Mutating an antibody Fv against a Burkholderiales cupin protein

The target is an (S)-ureidoglycine aminohydrolase cupin domain-containing protein from Burkholderiales, possibly just one domain of it. Every structure and outcome here comes from computation, with no affinity measured.

Target sequence: MSIQKLESSSVAPTHTLPDWGAVGLPLGEPVCQLRGQKMVLPLNNQPEVGLWECSPGRFRRQVVSAETMHVLSGDAVFTPDGGAPVALCQGDVYFFPANTTGEWEIRSTMRKVYVLFKQD

Starting Fv: VH: EVQLVQSGGDLVQPGGSLRLSCAVSGFKFSHYLMTWVRQAPGRGLEWVSLIDNRGFTLYADSVKGRFTISRDNSKNTLYLQMNSLRVEDTAVYYCARFIPDEYSSDYFDYWGQGTLVTVSS VL: DIQMTQSPSALSASVGDRVTITCQASQDVKNKLNWYQQKPGKAPKLLIYDVNKLHTGVPSRFSGGGSGTDFTFTISSLQPEDIATYYCHQDPFKSSTFGQGTKVELK

Computed backbone of the complex, before any changes:
Amino acid sequence: MSIQKLESSSVAPTHTLPDWGAVGLPLGEPVCQLRGQKMVLPLNNQPEVGLWECSPGRFRRQVVSAETMHVLSGDAVFTPDGGAPVALCQGDVYFFPANTTGEWEIRSTMRKVYVLFKQD
Amino acid sequence: EVQLVQSGGDLVQPGGSLRLSCAVSGFKFSHYLMTWVRQAPGRGLEWVSLIDNRGFTLYADSVKGRFTISRDNSKNTLYLQMNSLRVEDTAVYYCARFIPDEYSSDYFDYWGQGTLVTVSS
Amino acid sequence: DIQMTQSPSALSASVGDRVTITCQASQDVKNKLNWYQQKPGKAPKLLIYDVNKLHTGVPSRFSGGGSGTDFTFTISSLQPEDIATYYCHQDPFKSSTFGQGTKVELK
């Protein structure tokens, strides 16, 4: 088993990232477009580690897994259902508990490294 | 435990109306998207309709203008109002929870038990 | 709309056999592909999402693969409780479609 790397994660040009298509539930125009690169990990890719990039727009989050994310660039606000808006800043690390629901507003193209933890 | 308990299936004549219900427990219903999927006898699965947590709706072309999906978040209940029913609407109707995941595919993770709607003369 | 074509439409296999089902999309689905199992008289059950991720509680004998337009679903060692119809499903918002299904039976 060897050390795995997400190459050039902060500087890779957007067009070199695999296209993941539109977000699952856009909340108007423009429709957020996703690109990213997942690490190929043994044991059924758990935890999931990847690079994620999202173009401007609004969309709804319904992620079952708990998540740690490190914002590499961009400007976004997440509003949890029933909670106050949270601004996400470059350089910061955030933890989202399992089954966190709410709305993203991506104000400028946001890139992050993320880790998803399978809920048991 | 998550439960989606369906009711309202019946035998109706063409042109008739019927309302299906799906009672939800085990998750915070008002925060999640819900869908209807149907299966004609001996046939495969066909998506019918989706409603988001704010009331935005989408419909398959085959049911647009005849079916209305709705939800009552205070009762944790999803509805499908079916009007102008046709023989080809005969199917088992399933409610399901829809998960739009920003890291993966979107999927239906919890399903109701299904309810039969028969449209015949 | 994107059409999903499964092969074969039906198969028979013995307990312990390796079973493979294919799913072909009419255009690139960005690997947003799921597999559902439906046992006779029951609701569908999610087995695999995002091509190859097992849903919680799904036995490890089930696996998925492929990319682009060509996807596979594999049961490494068929068990009697795996008798079911299997559906692939692609999930772009506003045009969710299922394959026509593959019925798996015991020989």

H: and L: mark the antibody's heavy and light chains, each numbered sequentially, and unprefixed residues belong to the target.

In the starting model, CDR-H3 reaches into the target's strands, with H:Glu102 pairing with Arg61 and H:Tyr103 lying among Trp52, Tyr114 and Leu116. CDR-H1 and CDR-H2 meet Arg60 and Gln62. The light chain follows the stretch from Asp19 to Pro26 and forms salt bridges to Asp19, Lys38 and Glu48.

1. The way I see it, H:His31→Lys with H:Phe98→Asn is a large predicted loss for binding. In CDR-H1, position 31 swaps a backbone hydrogen bond to Gln62 for contact with Asn99 and Thr101, while position 98 in CDR-H3 stops grazing Gln62. The pose shifts and H:Glu102 loses its bonds to Trp52 and Arg61. That rearrangement may be the cost, but I can't pin it on either mutation.

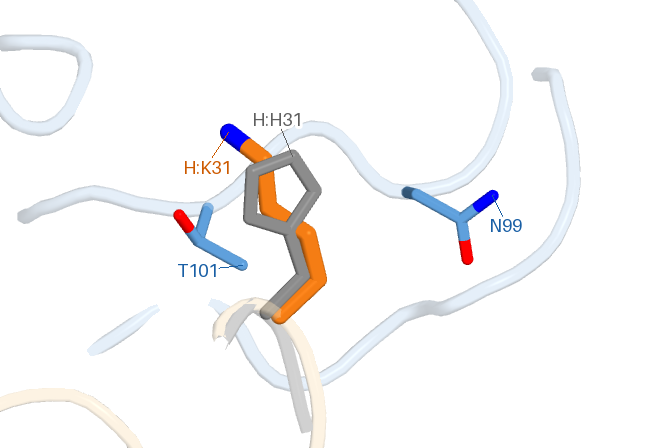
H:His31→Lys near Asn99 and Thr101, with the old binder laid onto the new pose, the old side chain gray, the new one orange and target residues blue. Each close-up shows one of several predicted models, with close polar atoms joined by dashes; the text goes by what most predictions agree on, which may be fewer bonds.

2. For the H:Glu102→Ile variant, predicted binding persists roughly unchanged. Isoleucine keeps the backbone hydrogen bond to Trp52 and the contacts with Trp52, Phe59 and Val63, but gives up the Arg61 salt bridge and a hydrogen bond to Trp104. A hydrocarbon side chain plausibly suits these greasy neighbors well enough to compensate.

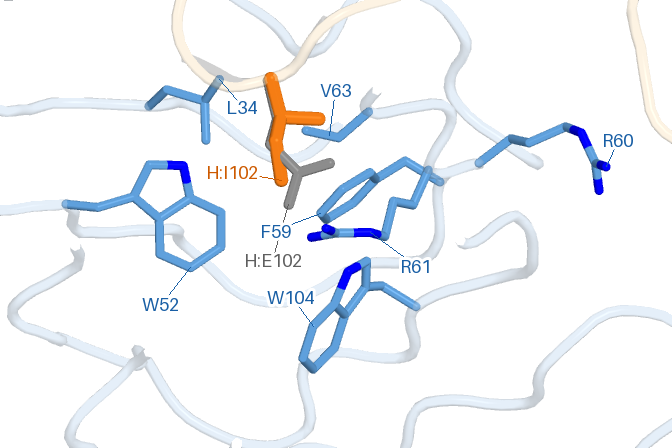
H:Glu102→Ile among Trp52, Phe59, Arg61, Val63 and Trp104.

3. When H:Pro100→Glu is introduced into the running best, still the starting design, modelled binding holds steady. This CDR-H3 proline rests against Gly24, Leu25 and Gln62, whereas glutamate pairs with Arg61. CDR-H2 gains links to Arg60 and Thr101, but H:Glu102 loses its hydrogen bonds to Trp52 and Trp104, so the changes seem to cancel.

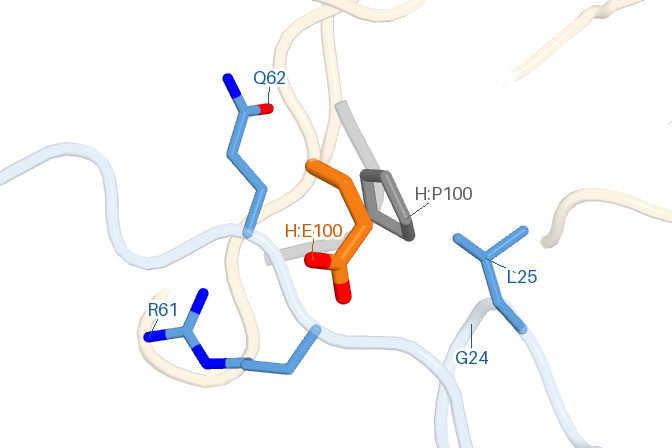
H:Pro100→Glu beside Gly24, Leu25, Arg61 and Gln62.

4. Think of H:Pro100→Glu plus H:Glu102→Ile as a predicted upgrade to binding. H:Glu100 pairs with Arg61, touches Leu25 and hydrogen-bonds to the Gln62 backbone, while H:Ile102 nestles against Leu34, Trp52 and Arg61. Neither mutation helps alone. My reading is that one acid near Arg61 is enough, and placing it at 100 frees 102 for hydrophobic packing. Both carry forward.

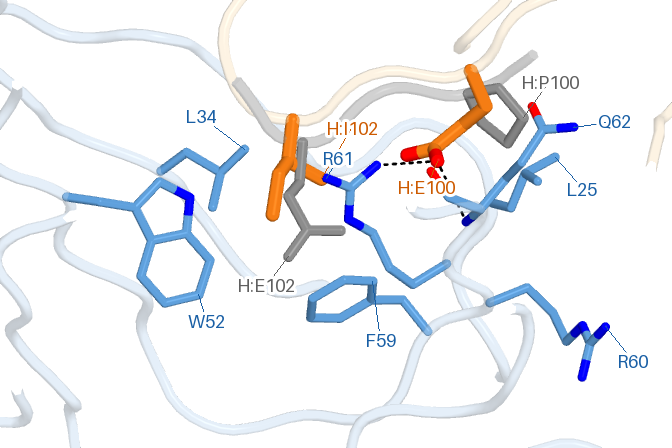
H:Pro100→Glu and H:Glu102→Ile with Leu25, Leu34, Trp52, Arg61 and Gln62.

5. I read H:Phe56→Tyr with H:Phe98→Ala as a gain in predicted binding. In CDR-H2, the phenylalanine has no stable contact, but tyrosine, with its added hydroxyl, lies against Leu25 and Leu27 and hydrogen-bonds to the Pro26 backbone. Position 98 only brushes Gln62 either way. Tyrosine offers the visible explanation, though alanine could help by reshaping CDR-H3. Both join the running best.

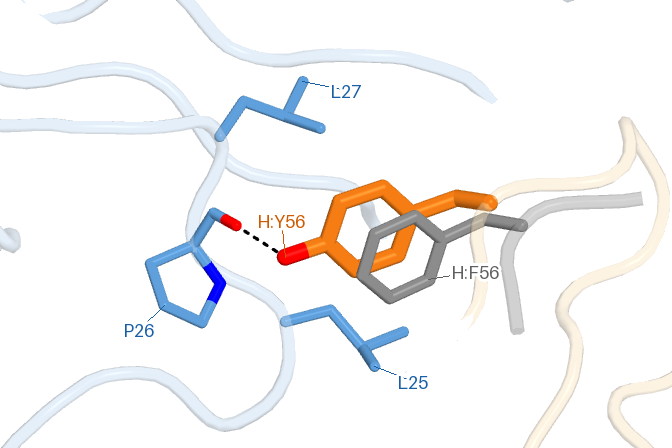
H:Phe56→Tyr alongside Leu25, Pro26 and Leu27.

6. For H:His31→Asn with L:Thr56→Arg, computed binding stays about the same. The hydrogen bond from position 31 to Gln62 survives, as it can when it comes from the backbone. In CDR-L2, threonine only skims Asp120, and arginine finds no lasting partner despite its complementary charge.

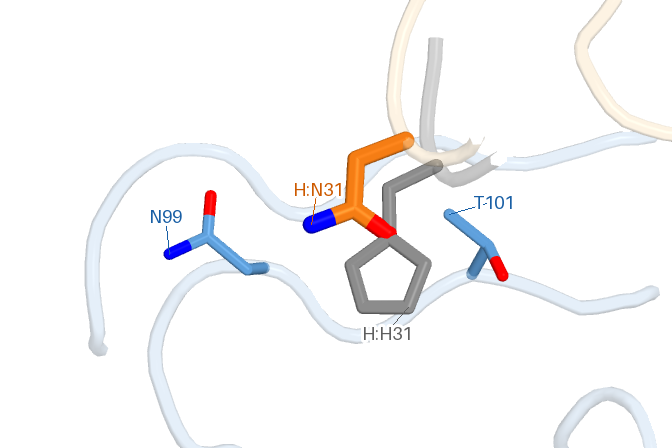
H:His31→Asn near Asn99 and Thr101.

7. When H:His31→Asn and H:Ala98→Asn go into the running best, predicted binding declines. H:Asn31 keeps the Gln62 bond and adds contact with Asn99, position 98 remains marginal, and H:Leu33 leaves Leu25. Since mutant 6 tolerates H:Asn31, I suspect H:Asn98, also present in mutant 1. A polar group might unsettle the base of CDR-H3, but it is never tested alone.

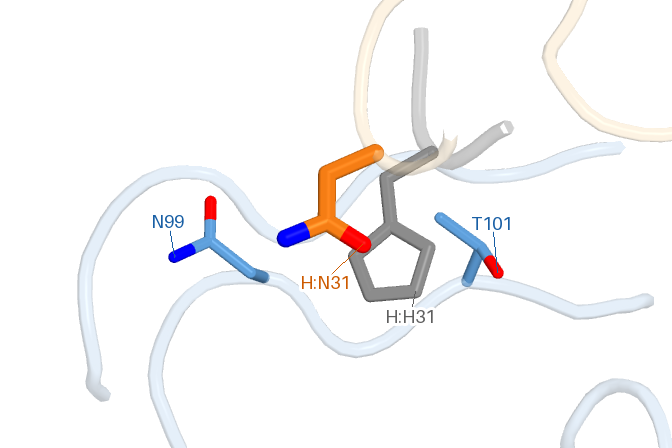
H:His31→Asn with Asn99 and Thr101 nearby.

8. Think of H:Tyr32→Val plus H:Tyr103→Trp as a major downgrade to predicted binding. Beforehand, H:Tyr32 in CDR-H1 lightly touches Gln62 and Asn99, while H:Tyr103 sits among Trp52, Tyr114 and Leu116 and hydrogen-bonds to Glu67 and Lys112. The mutant yields no reliable pose, so there are no new contacts to interpret. Tryptophan may be too bulky, though valine could share the blame.

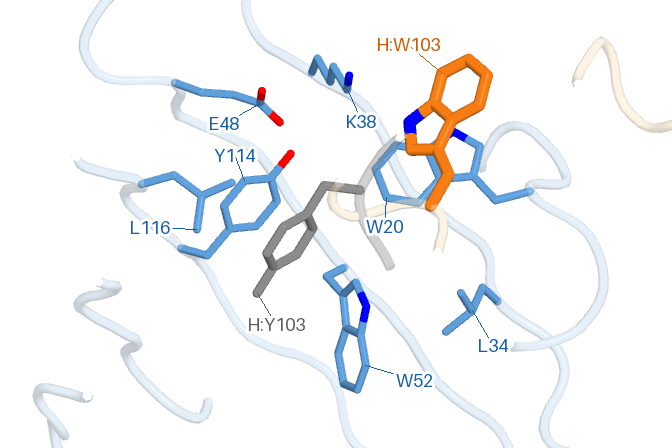
H:Tyr103→Trp with Trp20, Lys38, Trp52, Tyr114 and Leu116.

9. To my eye, H:Glu100→Phe with H:Tyr103→Trp is a heavy loss for modelled binding. Phenylalanine still touches Leu25 and Arg61 but cannot form the salt bridge. Tryptophan keeps the tyrosine's packing partners and adds Trp20, yet drops the hydrogen bonds to Lys38 and Lys112. CDR-H1 also loses contacts with Gln62 and Leu25. Two bigger rings may crowd the loop, though their effects can't be separated.

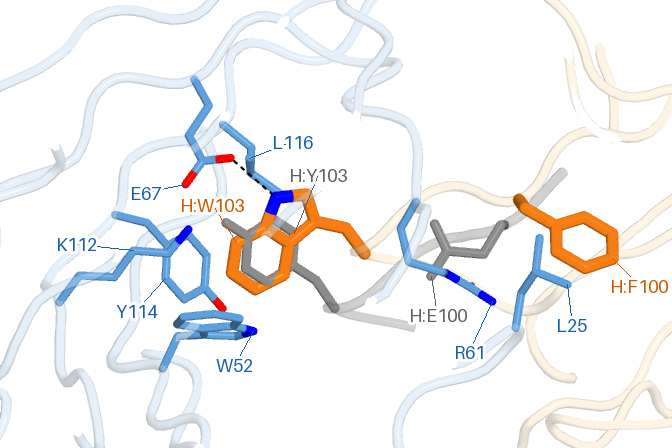
H:Glu100→Phe and H:Tyr103→Trp with Leu25, Trp52, Arg61, Glu67, Lys112 and Tyr114.

10. For the H:Leu33→Ala and L:Phe93→Glu variant, binding probably deteriorates. Both original side chains, in CDR-H1 and CDR-L3, lean on Leu25, and the leucine also meets Gln62. Alanine hardly reaches Leu25 and glutamate makes no persistent contact. The pose moves and CDR-H2 loses bonds to Arg60 and Asp81, perhaps because two hydrophobic supports go at once.

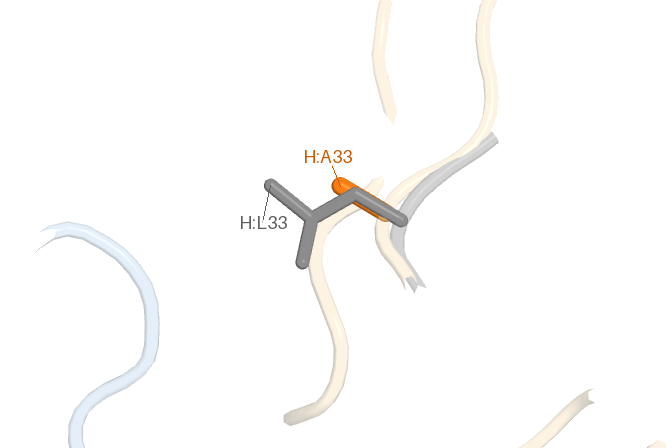
H:Leu33→Ala, with the old binder laid onto the new pose and no target residue close enough to draw.

11. With H:Tyr56→Val and L:Lys30→Tyr in the running best, predicted binding falls sharply. Valine loses everything the tyrosine has with Leu25, Pro26 and Leu27. In CDR-L1, the new tyrosine still covers Asp19, Trp20 and Gly21 but forfeits the Asp19 salt bridge. Each mutation removes a specific polar interaction, so either could be responsible.

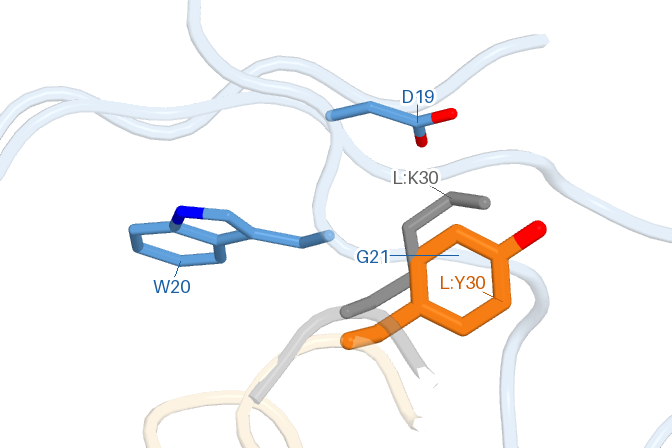
L:Lys30→Tyr beside Asp19, Trp20 and Gly21.

12. Count L:Phe93→Gly as a downgrade to predicted binding. The ring's contact with Leu25 gives way to a faint touch on Gly24. This mutation stands alone, but one lost contact need not be the cause, since glycine may also make CDR-L3 too flexible.

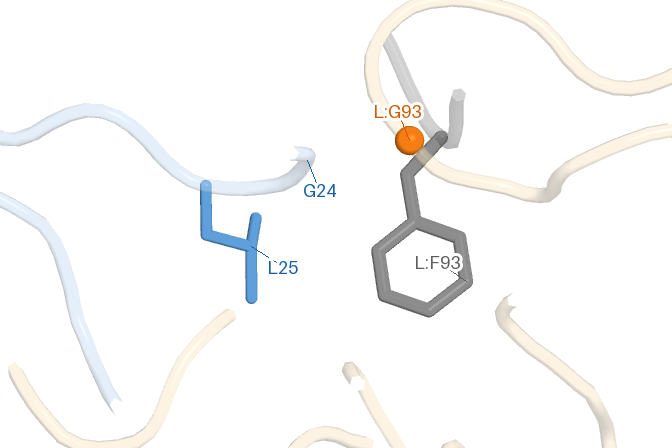
L:Phe93→Gly near Gly24 and Leu25.

13. The way I see it, H:His31→Lys with L:Phe93→His is a non-event for predicted binding. Lysine keeps the backbone bond to Gln62 and reaches Asn99 and Thr101. Histidine settles against Gly24 instead of Leu25, which H:Leu33 also leaves. Those Leu25 contacts look dispensable here, and tolerance of H:Lys31 adds to my suspicion of H:Asn98 in mutant 1.

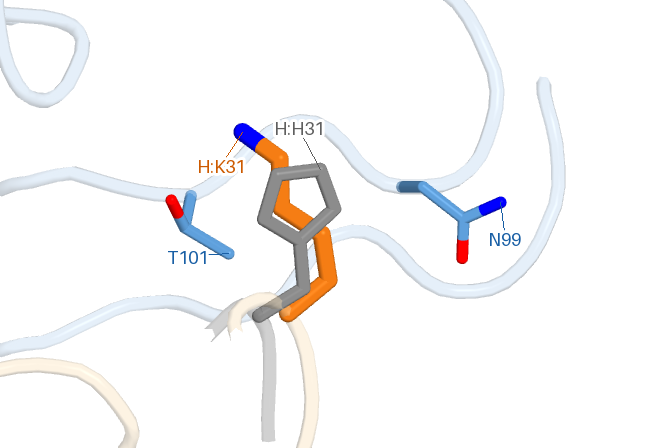
H:His31→Lys next to Asn99 and Thr101.

14. For the H:Tyr103→Lys variant, binding probably improves. The tyrosine's hydrogen bonds and packing give way to contact with Trp20 and a position near the like-charged Lys38, which hardly explains a gain. Elsewhere, H:Tyr56 picks up Pro26, H:Leu58 picks up Leu25 and H:His31 picks up Asn99, while a few other contacts lapse. Perhaps a slimmer, flexible side chain lets the Fv seat differently, which would fit the poor showing of both tryptophan mutants. The lysine carries forward.

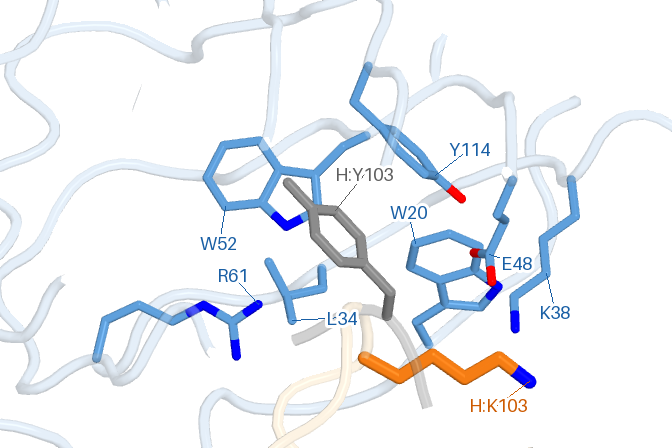
H:Tyr103→Lys with Trp20, Lys38, Glu48, Trp52 and Tyr114.

15. When H:Glu100→Arg and L:Thr56→Tyr are introduced, modelled binding drops steeply. Arginine lies against Gly24 and Leu25, abandoning the Arg61 salt bridge and the Gln62 hydrogen bonds, and H:Asp101 loses its backbone bond to Arg61. The tyrosine gains contact with Asp120. Reversing the charge beside Arg61 is the likelier culprit, although it isn't isolated.

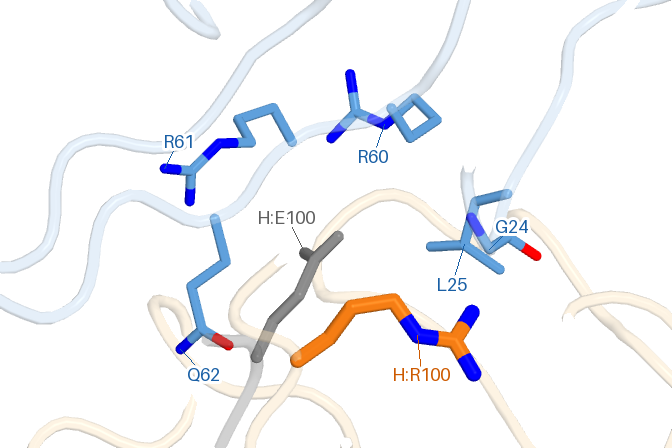
H:Glu100→Arg with Gly24, Leu25, Arg60, Arg61 and Gln62.

16. Think of L:Phe93→Asp as neutral for predicted binding. In this running best the phenylalanine no longer holds any target residue, and neither does aspartate, so there is apparently little to lose. The background differs from that of mutants 10 and 12, where the ring still meets Leu25.

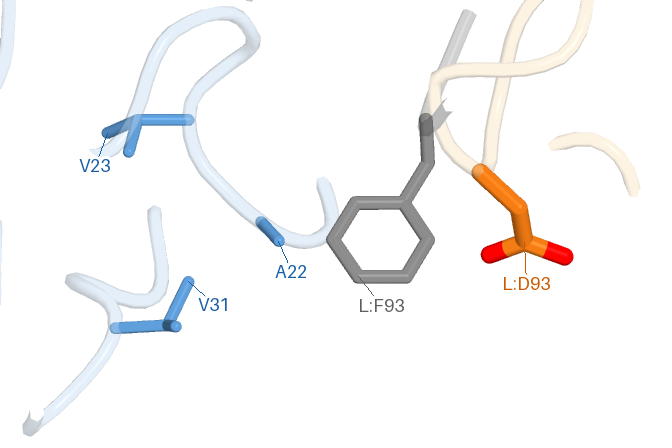
L:Phe93→Asp near Ala22, Val23 and Val31.

The overall best is mutant 14, carrying H:Phe56→Tyr, H:Phe98→Ala, H:Pro100→Glu, H:Glu102→Ile and H:Tyr103→Lys. Its interface is confidently modelled, and its predicted binding is far better than the starting design's.

Final Fv: VH: EVQLVQSGGDLVQPGGSLRLSCAVSGFKFSHYLMTWVRQAPGRGLEWVSLIDNRGYTLYADSVKGRFTISRDNSKNTLYLQMNSLRVEDTAVYYCARAIEDIKSSDYFDYWGQGTLVTVSS VL: DIQMTQSPSALSASVGDRVTITCQASQDVKNKLNWYQQKPGKAPKLLIYDVNKLHTGVPSRFSGGGSGTDFTFTISSLQPEDIATYYCHQDPFKSSTFGQGTKVELK

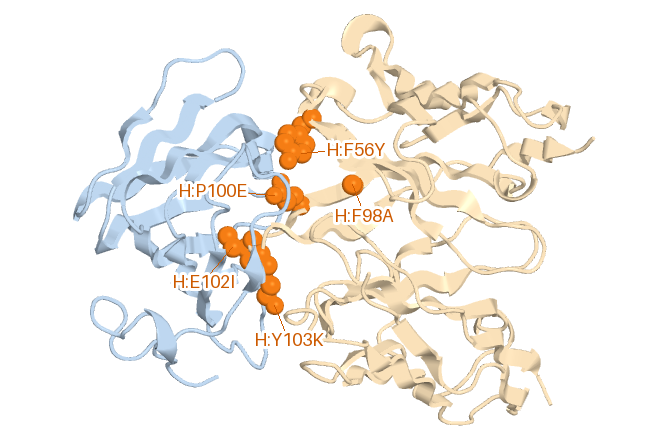
The whole final complex, with the target pale blue, the binder pale orange and side chains that differ from the start as orange spheres.

So what does this target want? In CDR-H3, the predictions favor an acid at H:100 facing Arg61, together with a hydrophobic residue at H:102, which ends up against Trp20, Trp52, Tyr114 and Leu116. They prefer lysine to tyrosine at H:103, for reasons the contacts leave unclear. They also favor tyrosine at H:56 along the Leu25 to Leu27 loop, gained together with alanine at H:98.

The best model keeps H:Leu33 against Gln62 and a polar network in which H:Asp52 pairs with Arg60 and H:Asn53 bonds to Arg60, Asp81 and Thr101. On the light chain, L:Lys30, L:Asp50 and L:Lys53 pair with Asp19, Lys38 and Glu48. Positions H:31 and L:56 look permissive, and L:93 is fairly so.

The predictions disfavor glycine at L:93 while that position meets Leu25. On the weaker evidence of double mutants, they also argue against arginine or phenylalanine at H:100, tryptophan at H:103, asparagine at H:98, shrinking H:Leu33 or H:Tyr56, and removing the charge at L:30.